The binder covered a surface of a DUF2187 domain-containing protein from an unclassified Enterococcus, made up of several strands, their neighbouring loops and a short helix. Nonpolar side chains lay there among polar and charged ones. Binding was never measured: every structure and effect described here is a computed prediction.

Target sequence: MANTYGFKAPQPSQSGGAFSIGQSIQFSFRGETHQGLIENMLENTAVIRIVESPSKAMINFKTVVRYTELDS

Starting design, an 85-residue minibinder: SNSEEEERAYAQRMIGEQIGEMPISEVAALGAIIFPDAVDPAKVLRLSPRKRRAFRRAVARAFASFGDEEVERENRRLIREILDD

Folding the sequences together gives this model.
């Protein structure tokens, strides 16, 4: 039975249970470590605002990172 | 990087790789976060494969724009066109 009413944004999975919006986290990209704040949480992926980076131009940029690739 | 262009390209590559690995349902949710008045995630799930790729690219460009209003407006328009069909 198909019911298309009421689509909702995905809830974070169990892998996201260790994280919350506003939390400071670290992740690696191409061998460099960046630090960011979680702004949104999808099912398996966090939306991150970068607050520290080896590249100053990256600061305040946003990215998406899977929860399994975050470190706190 | 030593130049602003190289650093922006690095950021765009990071974002594109991450969004390229996301399932379409999460890309739809991301699109709805960026453009809540333009994106109905259920419509995204019904798109053809060609239109799903176009939607993913538009979301990635809008997300990588980092608040550039012209880029966001352009990709919002493209997204509305993609979803109207």

The binder's first helix lay along target Phe29, Met58, Phe61 and Thr63. Its second reached target Asn40 and Leu42 to Thr45, its third met target Phe7, and its fourth rested on the strands around target Val47 and Val64. All replacements were in the binder, and each mutant was compared with the parent sequence, the best design up to that point.

## Mutant 1

Replacing methionine 14 with threonine, leucine 30 with tyrosine and phenylalanine 63 with glutamine brought a large predicted loss. Binder Met14 had rested on target Phe29, Leu30 had grazed the target, and Phe63 had covered target Val47 and Lys62 to Val64. No reliable complex emerged; reduced nonpolar contact was one possible cause.

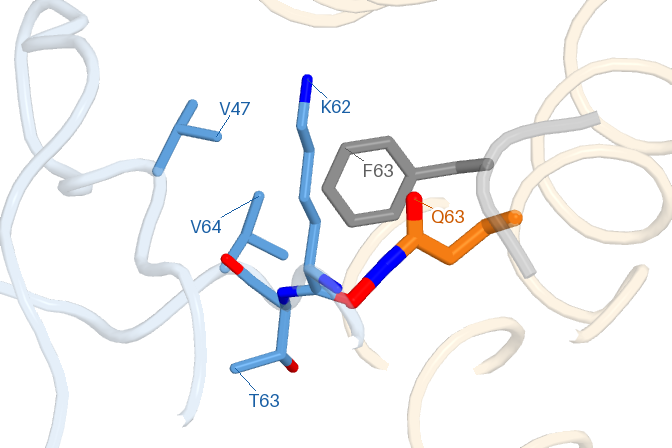
Phenylalanine 63 to glutamine beside target Val47 and Lys62 to Val64, with the old side chain gray, the new one orange and target residues blue. The close-ups each come from a single predicted structure, whose polar contacts are dashed; the text goes by what most predictions agree on, which may be fewer bonds.

## Mutant 2

Tyrosine 10 to phenylalanine with alanine 11 to valine was predicted to be harmless, though no better. Binder Tyr10 had packed against target Phe29 and Arg30, whereas phenylalanine only brushed Arg30. Valine kept alanine's contacts with target Met58 and Phe61, suggesting room for a slightly larger side chain.

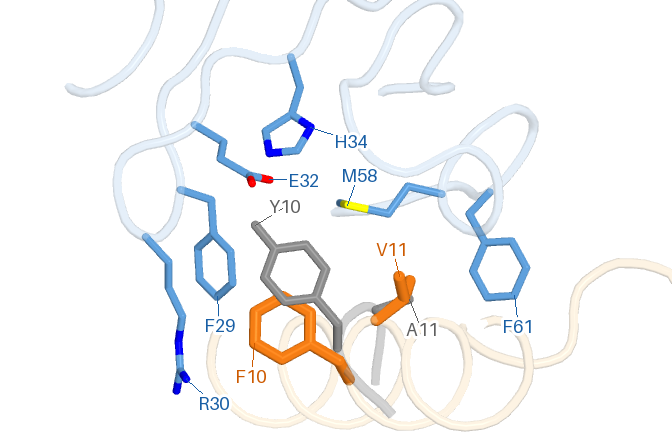
Tyrosine 10 to phenylalanine and alanine 11 to valine, with target Phe29, Arg30, Met58 and Phe61.

## Mutant 3

With glutamate 17 and phenylalanine 66 both changed to tyrosine, the mutant scored level with the parent sequence. Binder position 17 made no lasting contact in either form. Binder Tyr66 still lay against target Lys62, adding a hydrogen bond to its backbone and contact with target Phe61, without evident benefit.

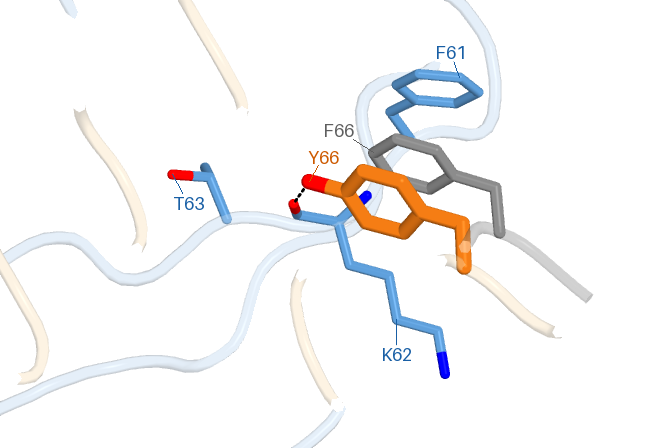
Phenylalanine 66 to tyrosine beside target Phe61, Lys62 and Thr63.

## Mutant 4

Glutamate 21 to tyrosine, methionine 22 to serine and phenylalanine 66 to isoleucine were together strongly disfavored by the calculation. The original residues had, respectively, skimmed target Arg66 and packed against target Val64 and Lys62. Serine would cover Val64 poorly, but the mutant's placement was too uncertain to test that explanation.

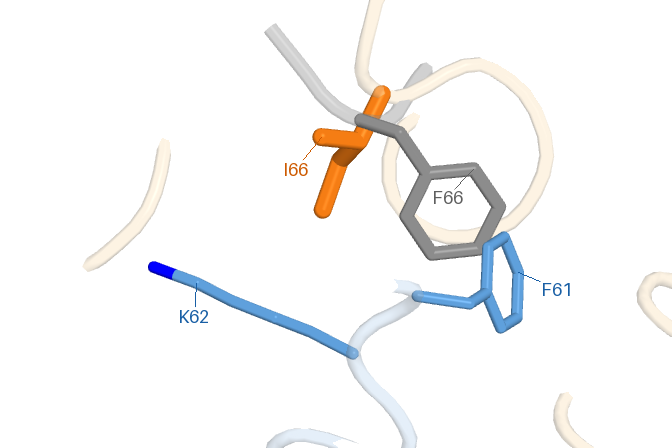
Phenylalanine 66 to isoleucine near target Phe61 and Lys62.

## Mutant 5

Glutamate 17 to lysine plus methionine 22 to glutamate made a poorer predicted binder. Position 17 remained out of contact. Binder Glu22 met target Thr45 and formed a salt bridge with target Arg66, but methionine's contact with target Val64 disappeared, as did binder Glu26's hydrogen bond to the side chain of target Asn44. An ion pair may have been poor compensation for nonpolar packing.

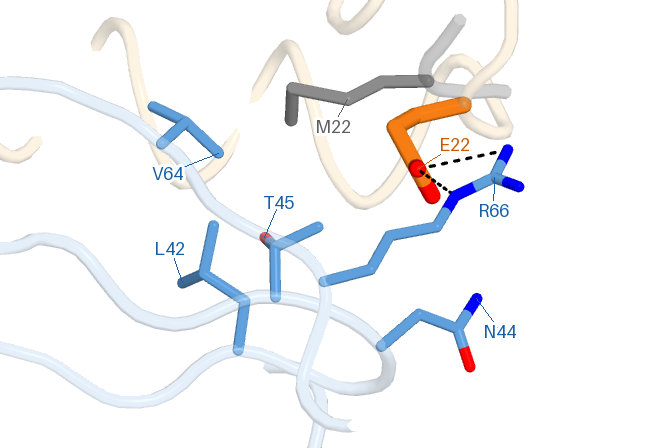
Methionine 22 to glutamate among target Thr45, Val64 and Arg66.

## Mutant 6

The mutant combining leucine 30 to isoleucine, phenylalanine 63 to methionine and phenylalanine 66 to leucine scored far below the parent sequence. All three positions had lain on or near the target strands around Val47, Lys62 and Val64. No dependable arrangement was found, so shape may have mattered even among nonpolar residues.

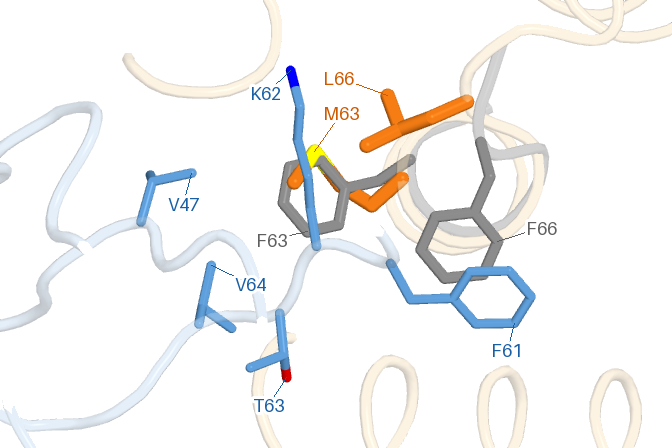
Phenylalanine 63 to methionine and phenylalanine 66 to leucine, overlaid on the earlier pose by target Val47 and Phe61 to Val64.

## Mutant 7

Phenylalanine 63 to leucine and phenylalanine 66 to histidine left predicted binding about unchanged. Binder Leu63 kept target Lys62 and Thr63 but no longer reached Val47 or Val64, while binder His66 gave up Lys62 and only grazed target Phe61. Neither phenylalanine appeared indispensable.

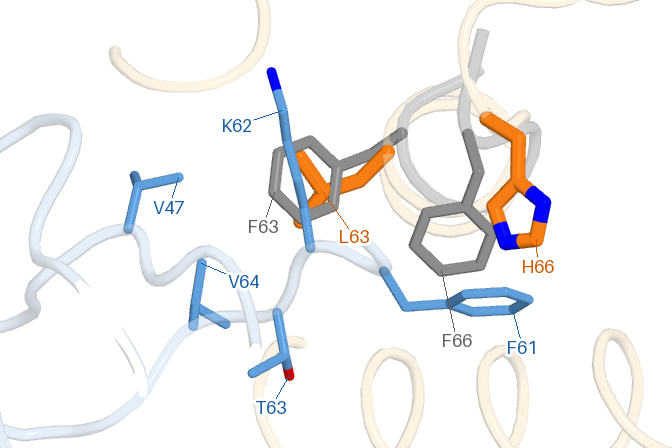
Phenylalanine 63 to leucine and phenylalanine 66 to histidine, with target Val47 and Phe61 to Val64.

## Mutant 8

A large predicted loss followed the replacement of both methionine 14 and phenylalanine 63 with alanine. No convincing complex was modelled. Methyl groups probably could not preserve the packing on target Phe29 and the Val47 patch, although the two effects could not be separated.

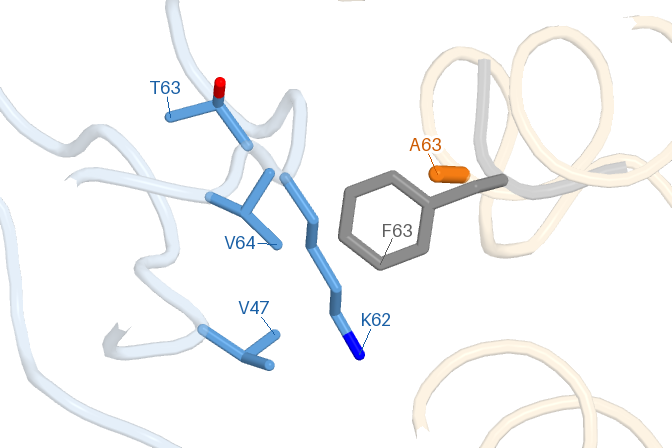
Phenylalanine 63 to alanine opposite target Val47 and Lys62 to Val64.

## Mutant 9

Glutamate 7 to phenylalanine, methionine 14 to leucine and glutamine 18 to tyrosine gave a much poorer predicted binder. Binder Glu7 had hydrogen-bonded to target Ser55 and touched Ala57, while Met14 and Gln18 had met target Phe29 and Val64. The new rings may have crowded the first helix, but no trustworthy pose was available to show it.

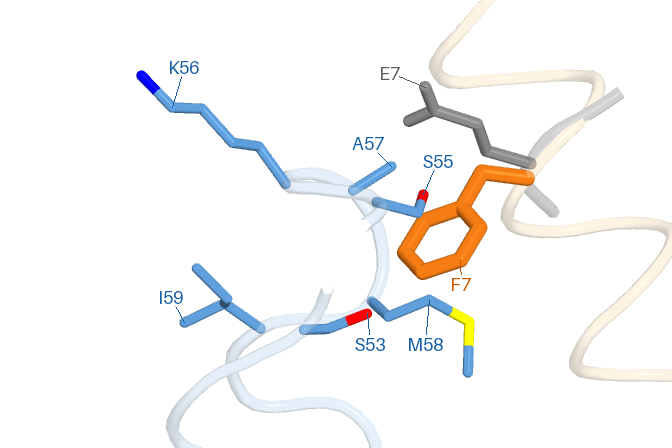
Glutamate 7 to phenylalanine, overlaid on the earlier pose near target Ser55, Ala57 and Met58.

## Mutant 10

Glutamine 12 to arginine, methionine 14 to arginine and isoleucine 15 to threonine produced a predicted gain and became the parent sequence. Binder Arg12 now brushed target Phe61, and Arg14 preserved methionine's packing on target Phe29. Binder Thr15 hydrogen-bonded to target Thr63, where isoleucine had only packed, and binder Gln18 gained a hydrogen bond to target Arg66. Adding polar partners while keeping Phe29 covered plausibly helped, though no replacement was tested alone.

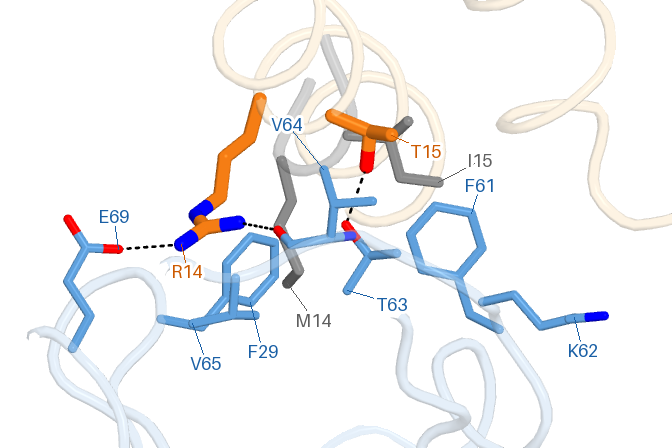
Methionine 14 to arginine and isoleucine 15 to threonine, with target Phe29, Thr63, Val64 and Glu69.

## Mutant 11

The calculation favored glutamate 7 to leucine with tyrosine 10 to glutamate, and both were carried forward. In the parent sequence, binder Glu7 had paired with target Arg30 but sat near the like-charged target Glu32. Leucine instead packed against target Phe29 and Met58. Binder Glu10 kept tyrosine's contacts and took over the Arg30 salt bridge, and binder Arg8 gained a hydrogen bond to the backbone of target Ala57. Moving the acid one helical turn apparently retained the attraction while relieving the repulsion.

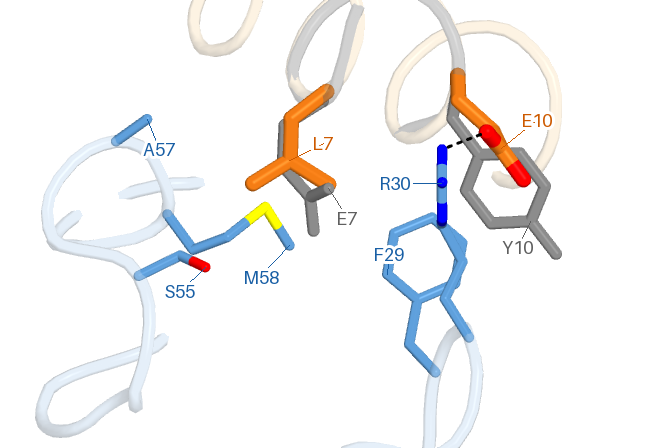
Glutamate 7 to leucine and tyrosine 10 to glutamate, with target Phe29, Arg30 and Met58.

## Mutant 12

Asparagine 2 to leucine and aspartate 85 to glutamine were jointly predicted to be helpful, and this mutant became the parent sequence. Binder Leu2 settled against target Arg30, where asparagine had made no stable contact, while binder Glu10 lost touch with target Phe29. Position 85 stayed clear of the target. These small shifts did not fully explain the gain.

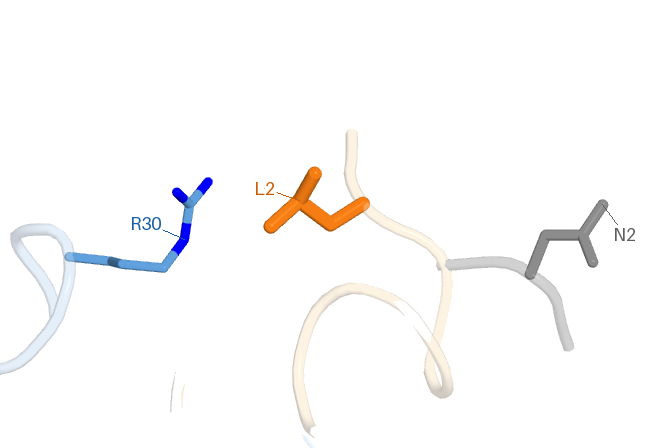
Asparagine 2 to leucine beside target Arg30, with the old binder overlaid on the new pose.

## Mutant 13

Glutamine 18 to threonine with alanine 54 to leucine was neutral in the calculation. Binder Thr18 kept the contact with target Val64, and position 54 remained outside the interface. Binder Arg14 exchanged the hydrogen bonds it had by then formed with target Thr63 and the Val64 backbone for one to the backbone of target Ser28, perhaps a roughly even trade.

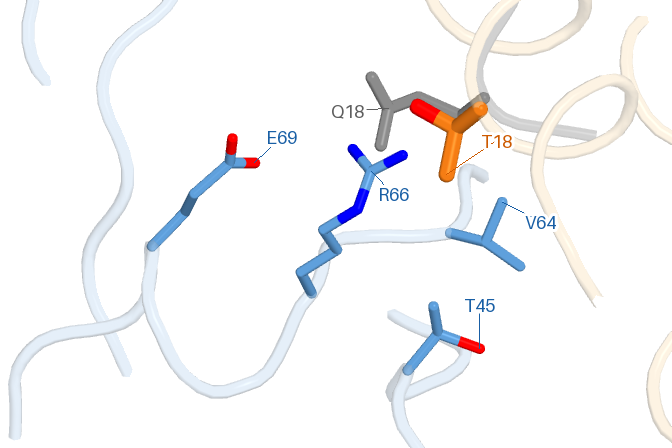
Glutamine 18 to threonine among target Thr45, Val64, Arg66 and Glu69.

## Mutant 14

Serine 25 to arginine and phenylalanine 63 to alanine scored about the same as the parent sequence. Serine had only skimmed target Pro10; arginine packed against it and formed a salt bridge with target Glu43. Alanine lost all of the ring's contacts. Unlike in mutant 8, that truncation was tolerated, possibly because Arg25 or the remodelled first helix compensated.

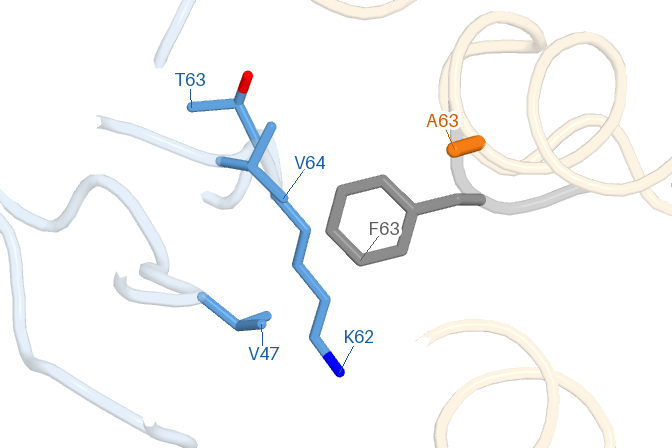
Phenylalanine 63 to alanine facing target Val47 and Lys62 to Val64.

## Mutant 15

Isoleucine 33 to threonine together with alanine 42 to tryptophan was predicted to be harmful. Binder Thr33 swapped packing on target Asn40 for a hydrogen bond to it. Binder Trp42 spread over target Thr4 to Phe7, where alanine had scarcely reached Phe7. The contacts did not explain the loss, although a possibly flexible terminal segment might offer little reward for extra coverage.

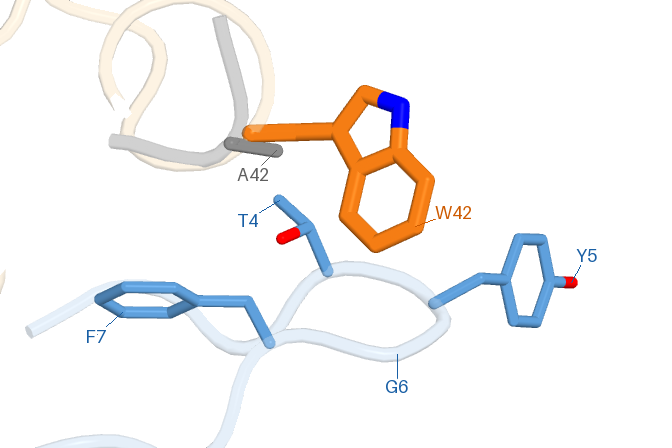
Alanine 42 to tryptophan alongside target Thr4, Tyr5, Gly6 and Phe7.

## Mutant 16

Changing leucine 2 back to asparagine and phenylalanine 66 to glycine brought neither a predicted gain nor a loss. Their respective contacts with target Arg30 and Phe61 vanished. Both therefore seemed dispensable, which cast doubt on Leu2 as the source of mutant 12's gain.

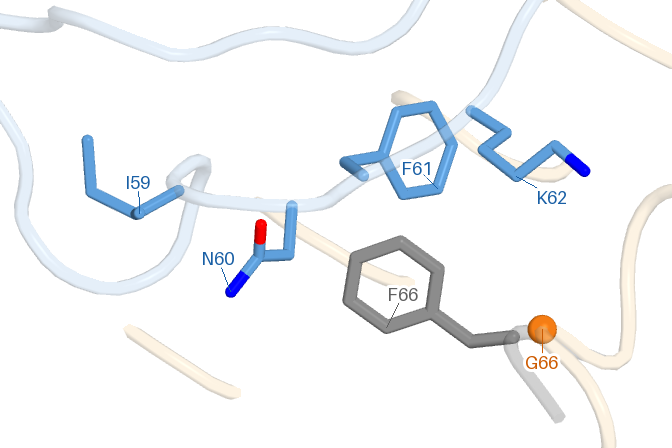
Phenylalanine 66 to glycine near target Ile59 to Lys62.

## Mutant 17

Glutamate 26 to lysine with phenylalanine 63 to asparagine was heavily disfavored by the calculation. Binder Glu26 had packed against target Leu42 and Glu43 and hydrogen-bonded to target Asn44 and Thr45, despite Glu43's like charge. Lysine's side chain cannot accept hydrogen bonds, a plausible reason that no credible complex formed. A polar residue on the Val47 patch may also have contributed.

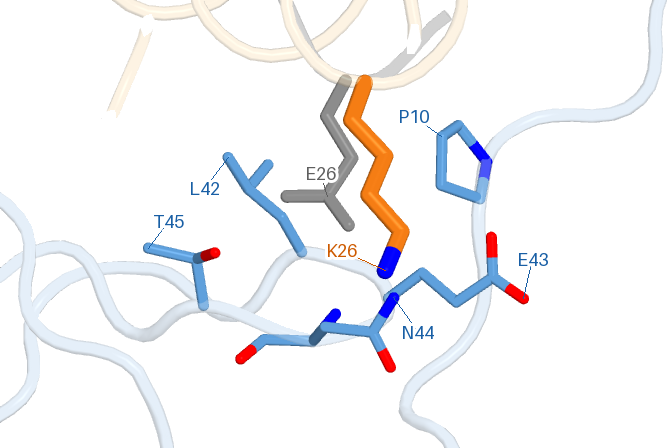
Glutamate 26 to lysine, overlaid on the earlier pose by target Leu42 to Thr45.

## The best design and what the predictions favored

Mutant 12, which included the replacements from mutants 10 and 11, was the best overall. It was a far better predicted binder than the starting design, with a confidently modelled interface.

Final sequence: SLSEEELRAEARRRTGEQIGEMPISEVAALGAIIFPDAVDPAKVLRLSPRKRRAFRRAVARAFASFGDEEVERENRRLIREILDQ

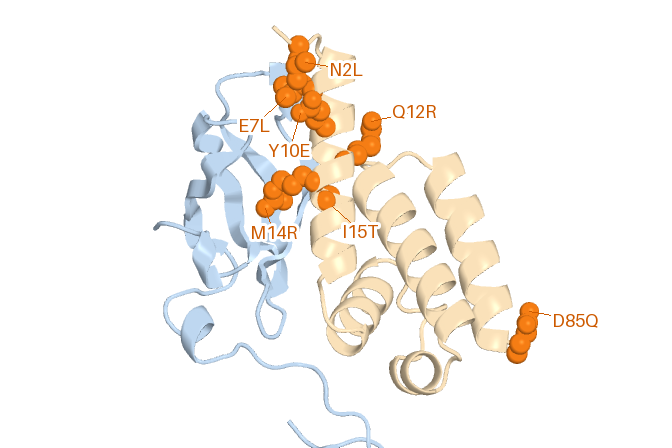
The final complex, with the target pale blue, the binder pale orange and side chains differing from the start as orange spheres.

The predictions favored a first helix that matched the target's mixed chemistry. Binder Leu7 and Ala11 covered target Met58, with Ala11 also meeting Phe29 and Phe61. An acid at binder position 10 paired with target Arg30, and a small hydroxyl side chain at 15 bonded to target Thr63. Binder Arg14 packed against target Phe29, hydrogen-bonded to Thr63 and the Val64 backbone, and formed a salt bridge with Glu69. Binder Glu21 paired with target Arg66.

Elsewhere, the calculations supported keeping a hydrogen-bond acceptor at binder position 26 for target Asn44 and Thr45, and nonpolar residues at 22 and 33. Phenylalanine was the safest choice at binder position 63, although leucine and, in one setting, alanine were tolerated. Positions 2 and 66 appeared permissive.

Disfavored designs included those with polar residues at binder position 63, small residues at 14, lysine at 26, aromatic rings at both 7 and 18, or tryptophan at 42. Each came with other replacements, so these remained cautions about combinations.